# Antibody Fv design against the bacterial RNA-binding protein KhpA

Target, KhpA: MKEFLKNIVSAITDNSDTVEIEEINENDFWVYIIKVPETEVGKIIGRGGKVINSIRCLARIKGARDGKKVIVKINDQIGNGFSLPTVTADSSEESSSK

Starting Fv: VH: QVQLQQSGAELVRPGTSVKVSCKASGYTKKNQITEWIKQRPGQGLEWIGVIIAVLDMINYNEKFRVKATLTADKSSSTAYMQLSSLTSDDSAVYFCARAELEYWGQGTLVTVSA VL: DIVMTQAAPSVPVTPGESVSISCRSSKSVPPIEGYTELFWFLQRPGQSPQVLIYRVSNRASGVPDRFSGSGSGTAFTLRISRVEAEDVGVYYCMQSSEDPMTFGSGTRLEIK

Here is the predicted structure of the unmutated complex.
């Protein structure tokens, strides 16, 4: 997963050595934090957030093959625990959307 | 160092089609997101759409969904835009851009003349 | 669609003076991932557009610090201090927080 995300993000950004992917396991979730300079952020977000949402979709499909729940974030606070500590919204999608 | 080279000017008749190419070159990794922008002479800029080759995605401005067809050849780092059923309103300079509009091609003048 | 309006189609300026170029959106430009995707471009005569400012207030690489951007919500401003002859061209604002990406009508900067 980590290498998969790095390959996609590196293809989207032109400054290849500035991309870092952090992997954190929090309870039932594998959280991947895409770390890029502020100059590269818009490339990862894309028009109306469509690029980042597509990356999330691909990451969820790949993670589901391994039985893992995957969350993707951009330059978010590491170790904060703030983002998505609960599974209420995602658990409803897990049971039916596949 | 990334350079975007577009195909040359086109003089075409109404009702025909034209295909504009945009080839990236440079030492950096293949850039797989190509935007297309229309500029009519002496006027503003309009976004046509984006092709995101690494994600196999194309997103059109609804205004251009029927007019434009975006494709890419990943092996040659070339993106294409085809404009169909040409009218005088399609006469414009067309730009390709990459990296969220950081790198721009030189523009391709398309002139639709009866 | 978010309509971007630049009320002034042209602005004459004397070299060495400062100028502000205004841009308004038809609705608040929504943040995406905490970022407001509001840009300023310069198109010099006979050239392709170039990015000056990204995400409201950040200068692109190689852009002099006499260019600055500000604003929030529906109102955004590009300020150019100590205008030089090379600053002649058309300035466009653009938002990409909501599809479709939309550009302002442009403001031509002219030397008196």
């Amino acid at each position: 997963m980590k290498e998969f995300l790095k390959n996609i993000v590196s293809a989207i950004t032109d400054n290849s050595d500035t991309v870092e992917i952090e992997e954190i396991n929090e309870n039932d979730f594998w959280v991947y934090i895409i770390k890029v300079p502020e100059t590269e952020v818009g490339k990862i977000i894309g028009r109306g957030g469509k690029v980042i949402n597509s990356i999330r979709c691909l990451a969820r499909i790949k993670g589901a093959r391994d039985g893992k729940k995957v969350i993707v974030k951009i330059n978010d606070q590491i170790g904060n625990g703030f983002s998505l500590p609960t599974v209420t919204a995602d658990s409803s999608e897990e049971s039916s959307s596949k | 160092q990334v350079q975007l080279q577009q195909s040359g000017a086109e003089l075409v008749r109404p009702g025909t089609s034209v295909k504009v190419s945009c080839k990236a070159s440079g030492y950096t990794k293949k850039n797989q997101i190509t935007e297309w922008i229309k500029q009519r002479p002496g006027q503003g800029l309009e976004w046509i759409g984006v092709i995101i080759a690494v994600l196999d995605m194309i997103n059109y401005n609804e205004k251009f969904r029927v007019k434009a067809t975006l494709t890419a050849d990943k092996s040659s780092s070339t993106a294409y835009m085809q404009l169909s059923s040409l009218t005088s309103d399609d006469s414009a300079v067309y730009f390709c851009a990459r990296a969220e509009l950081e790198y721009w091609g030189q523009g391709t003048l398309v002139t639709v003349s009866a | 669609d978010i309509v971007m309006t630049q009320a002034a189609p042209s602005v004459p300026v004397t070299p060495g003076e400062s100028v502000s170029i205004s841009c308004r959106s038809s609705k608040s430009v929504p943040p995406i991932e905490g970022y407001t995707e509001l840009f300023w471009f310069l198109q010099r005569p006979g050239q392709s557009p170039q990015v000056l400012i990204y995400r409201v207030s950040n200068r692109a690489s190689g852009v002099p610090d006499r260019f600055s951007g500000s604003g929030s919500g529906t109102a955004f401003t590009l300020r150019i201090s100590r205008v030089e002859a090379e600053d002649v061209g058309v300035y466009y604002c653009m938002q990409s927080s909501e599809d479709p990406m939309t550009f302002g009508s442009g403001t031509r900067l002219e030397i008196k």

The site spanned helical residues I8, A11, I12, I45 and K50 through L58, plus loop residues D14 and G46 through G49. It offered both nonpolar surface and the basic side chains R47, K50 and R56. Binder residues carry H: or L: for the heavy or light chain, numbered sequentially along each; unprefixed residues are the target's.

All structures and binding effects here came from a prediction model, not from laboratory tests. Each trial edited the incumbent, the best design so far, and was compared with it.

## Around R47, K50 and R56

Trial 1 combined N to D at position H:31, E to K at H:100 and R to K at L:55. Predicted affinity was lower, with no reliable pose. In the incumbent, H:E100 formed a salt bridge with R47 and L:R55 hydrogen-bonded to the E38 backbone. Placing lysine beside R47 may have caused repulsion, but that edit was not isolated.

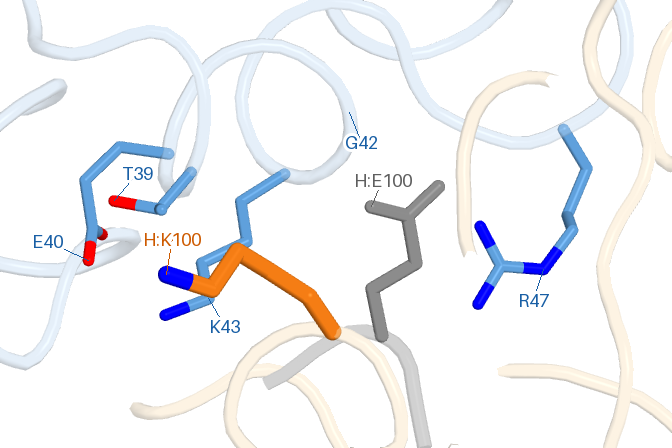
E to K at H:100 near G42, K43 and R47, with the old side chain gray, the new one orange and target residues blue. These views use one predicted model apiece and draw its polar contacts as dashes; the text goes by what most predictions agree on, which may be fewer bonds.

Trial 2, M to D at position L:101, was predicted to improve binding and became the incumbent. Methionine had only packed against R47, whereas aspartate formed salt bridges with both R47 and K50. This pairing apparently outweighed the loss of hydrogen bonds from L:Y35 to E38 and L:S96 to G48.

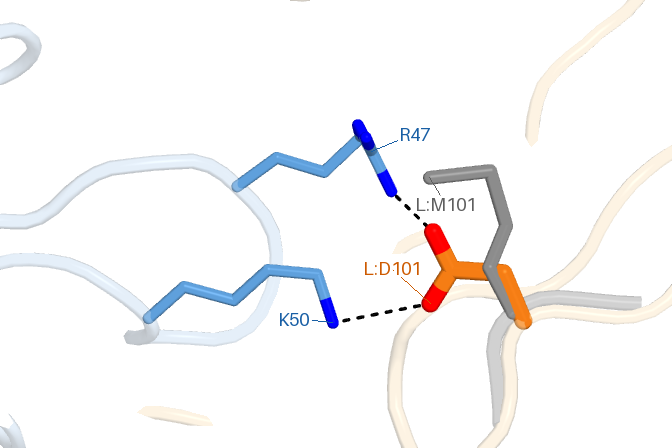
M to D at L:101, with R47 and K50.

Trial 3 made Q to E at position H:32, V to T at H:50 and G to A at L:34. Predicted affinity was essentially unchanged, so the incumbent stayed. Threonine leaned on K50, which valine had only grazed, but H:V54 lost its packing on A11. The other edited positions had no stable contact before or after.

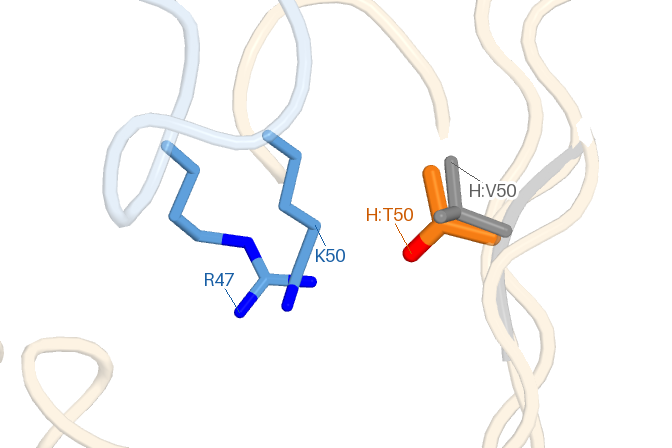
V to T at H:50, with R47 and K50.

Trial 4, E to R at position L:33, also left predicted affinity about level and was not kept. Glutamate had paired with R56 and packed on I45 and I52. In a shifted pose, arginine retained I45 and paired with D76, so one salt bridge may have replaced another.

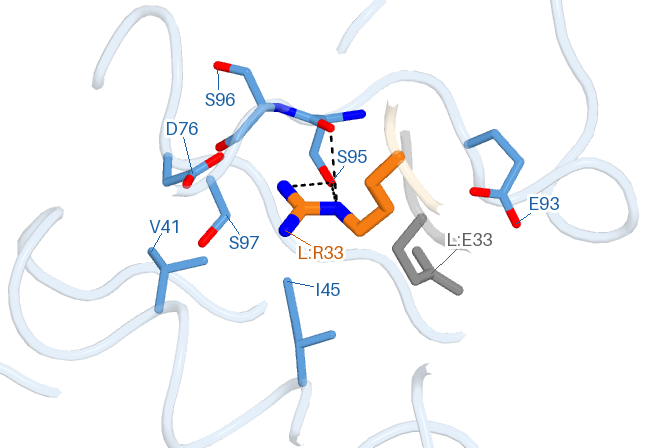
E to R at L:33, with V41, I45 and D76.

## CDR-H2 and the helical face

Trial 5 introduced I to H at position H:52, L to R at H:55 and M to K at H:57. Predicted affinity was far lower, and the model could not place the Fv confidently. H:I52 had rested on V51, H:L55 on I8, S54 and L58, and H:M57 on S54. This largely nonpolar face probably could not accommodate so much polarity and charge.

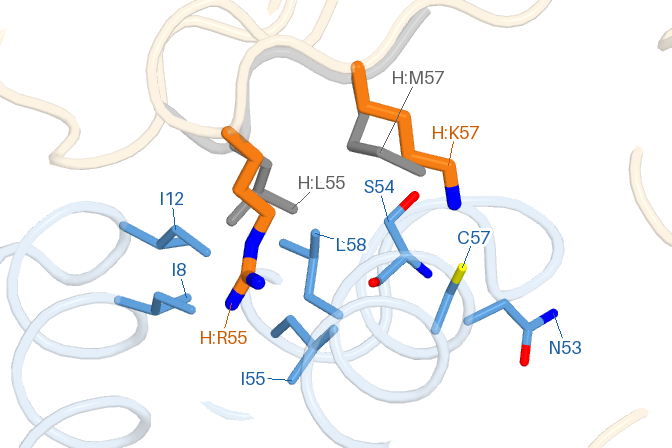
L to R at H:55 and M to K at H:57, with I8, I12, S54 and L58.

Trial 6 joined M to R at position H:57, E to P at H:100 and E to D at L:33. The set was predicted to impair binding and gave no dependable pose. It put at risk the packing of H:M57 on S54, a hydrogen bond from H:E100 to the R47 backbone, and the L:E33 salt bridge with R56. Their separate costs remained unknown.

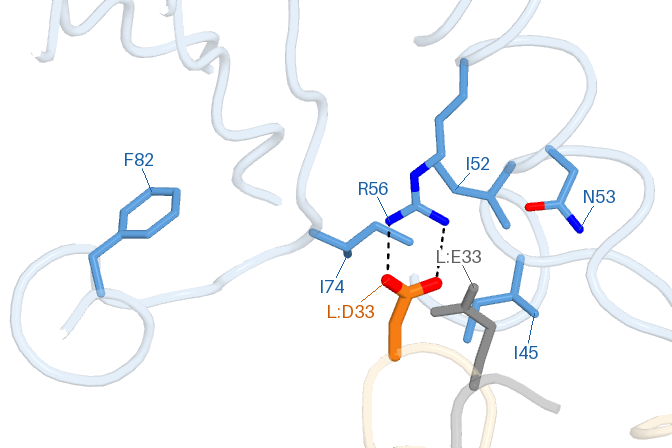
E to D at L:33, with I45, I52 and R56.

Trial 7 paired L to W at position H:55 with I to T at L:32. Predicted affinity was higher, and both were carried forward. Tryptophan kept leucine's contacts, added I12, V51 and I55, and hydrogen-bonded to the I8 backbone. L:32 packed on G48 either way. The contacts pointed toward the broad indole ring, though neither edit was tested alone.

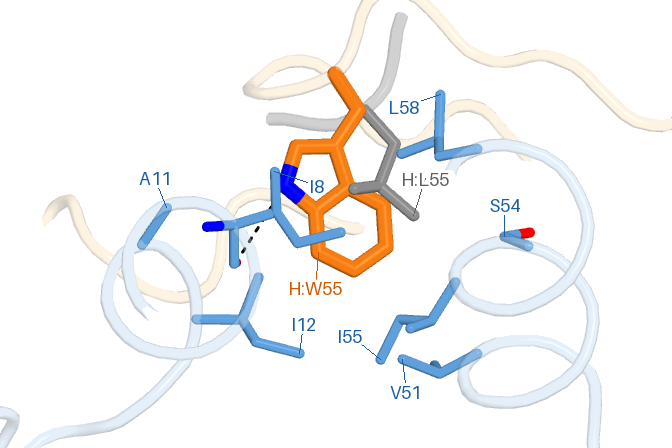
L to W at H:55, with I8, I12, V51, S54, I55 and L58.

Trial 8, V to F at position H:50, gave higher predicted affinity and a new incumbent. Valine had no lasting contact in this background, while phenylalanine packed on K50. Threonine had also reached K50 in trial 3, so the benefit probably came from laying a larger nonpolar surface along the lysine.

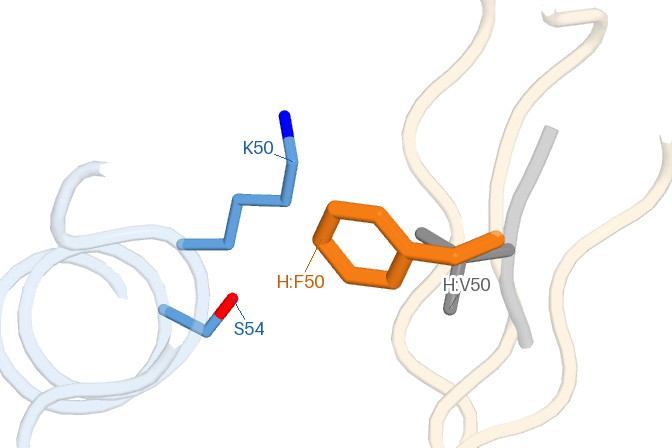
V to F at H:50, with K50 and S54.

## The loops facing R47 and K50

Trial 9 made Y to F at position L:35, M to F at L:94 and D to F at L:101. Together they were predicted to impair binding. The pose moved, with L:F35 on I45 and Q77, L:F94 on R47, and L:F101 on R47 and G48. Some heavy-chain contacts were exchanged too. The added packing apparently failed to repay the lost L:D101 salt bridges.

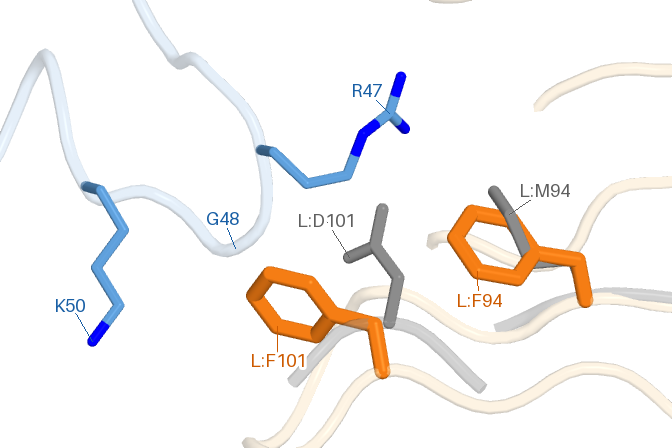
D to F at L:101 and M to F at L:94, with R47, G48 and K50.

Trial 10 changed only D to N at position L:101. Predicted affinity fell sharply, and no trustworthy pose emerged. Asparagine is about the size of aspartate but neutral, which implicated the charge pairing with R47 and K50. It also lacks the nonpolar bulk that may have let methionine and phenylalanine hold a pose.

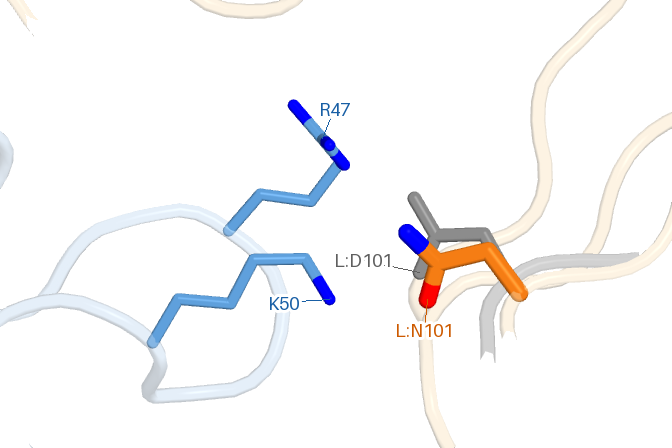
D to N at L:101, with R47 and K50.

Trial 11, I to F at position H:33, made little difference to predicted affinity and was set aside. Isoleucine had only brushed V51, while phenylalanine packed on K50 and V51. However, the pose shifted and H:K29 left T13, possibly cancelling the gain.

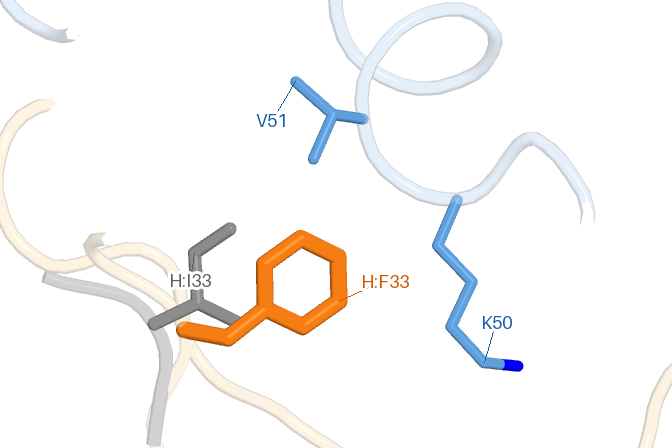
I to F at H:33, with K50 and V51.

Trial 12 combined I to L at position H:33, Y to N at L:35 and D to E at L:99. These were predicted to improve binding, and all joined the incumbent. Leucine packed on K50, L:99 kept its salt bridge with K50, and L:35 stayed out of steady contact. Packing around the lysine may have helped, but no single edit could be credited.

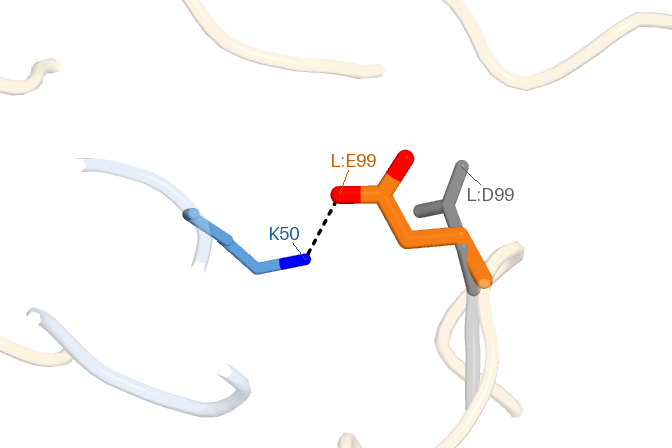
D to E at L:99, with K50.

## The A11 edge and the R47 loop

Trial 13, V to T at position H:54, lowered predicted affinity. Valine had lightly touched A11 and I12, and threonine held no consistent contact. Swapping a methyl for a hydroxyl probably suited this nonpolar edge poorly.

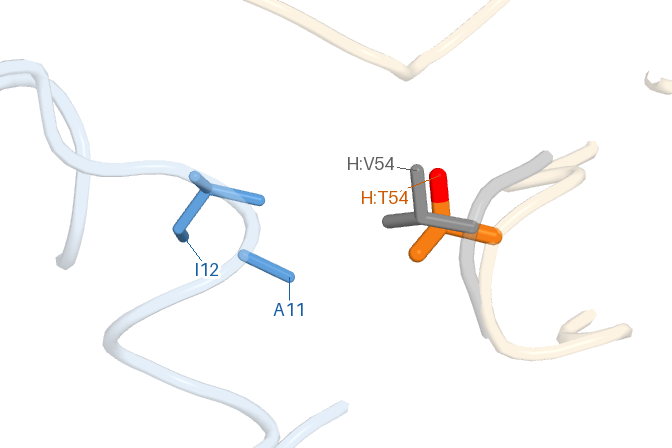
V to T at H:54, with A11 and I12.

Trial 14 made E to D at position H:35, I to V at H:58 and A to G at H:99. Predicted affinity was higher, and all three were retained. The shorter acid preserved the salt bridge with R47, the other two positions had no stable contacts, and H:E100 lost its own R47 salt bridge. These contacts did not explain the gain.

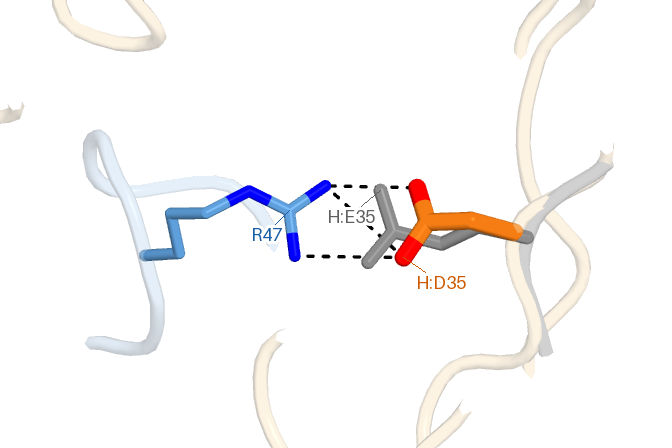
E to D at H:35, with R47.

Trial 15 combined I to L at position H:52, V to T at H:54 and S to N at L:96. It was predicted to impair binding severely. The original residues had packed on V51, packed on A11 and hydrogen-bonded to R47, respectively; their replacements only skimmed the target. As the pose shifted, H:D35 switched from R47 to K50, H:E102 picked up R47, and L:E99 lost K50. Threonine at H:54 had already been unfavorable alone, but the others' shares were unresolved.

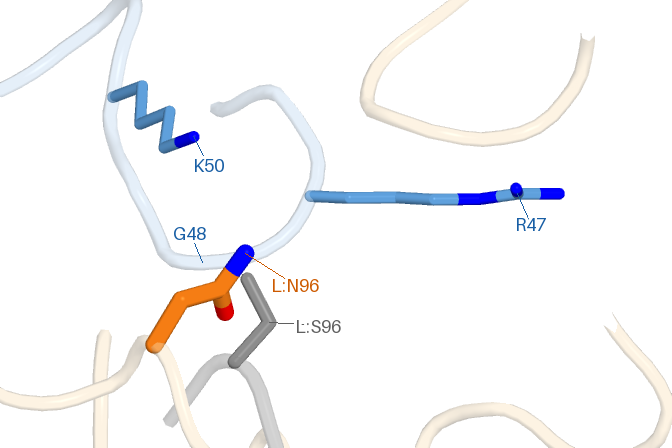
S to N at L:96, with R47, G48 and K50.

## What KhpA wants from a binder

The best design came from trial 14 and accumulated the edits of trials 2, 7, 8, 12 and 14. Its predicted affinity was far higher than the start's, with a confidently modelled interface.

Final Fv: VH: QVQLQQSGAELVRPGTSVKVSCKASGYTKKNQLTDWIKQRPGQGLEWIGFIIAVWDMVNYNEKFRVKATLTADKSSSTAYMQLSSLTSDDSAVYFCARGELEYWGQGTLVTVSA VL: DIVMTQAAPSVPVTPGESVSISCRSSKSVPPTEGNTELFWFLQRPGQSPQVLIYRVSNRASGVPDRFSGSGSGTAFTLRISRVEAEDVGVYYCMQSSEEPDTFGSGTRLEIK

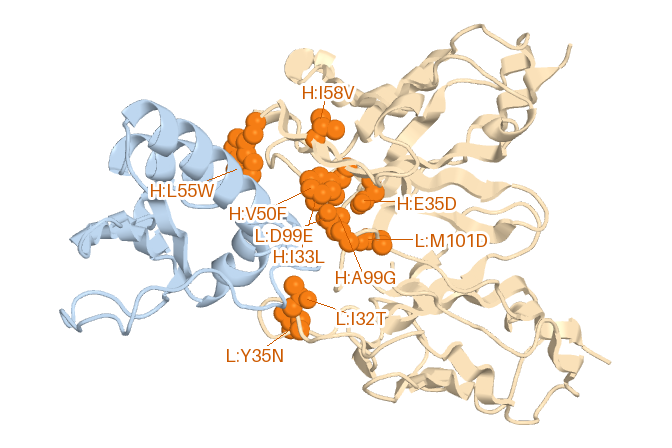
The final complex, with KhpA pale blue, the Fv pale orange and side chains that differ from the start as orange spheres.

The predictions favored acids around R47 and K50, most clearly aspartate at L:101, which paired with both, supported by H:D35 and L:E99. H:E100 and L:S96 supplied hydrogen bonds to R47. Nonpolar side chains suited the flank of K50, notably H:F50, with H:L33 alongside. On the helical face, the favored arrangement spread H:W55 across I8, I12, V51, I55 and L58, surrounded by H:I52, H:V54 and H:M57. L:E33 paired with R56, although arginine was tolerated there.

The predictions argued against neutralizing L:101 or making H:54 polar. With evidence only from combined edits, they also discouraged positive charge on the CDR-H2 packing face and replacing H:E100 with lysine or proline. Extra contacts that came with a shifted pose brought no predicted gain.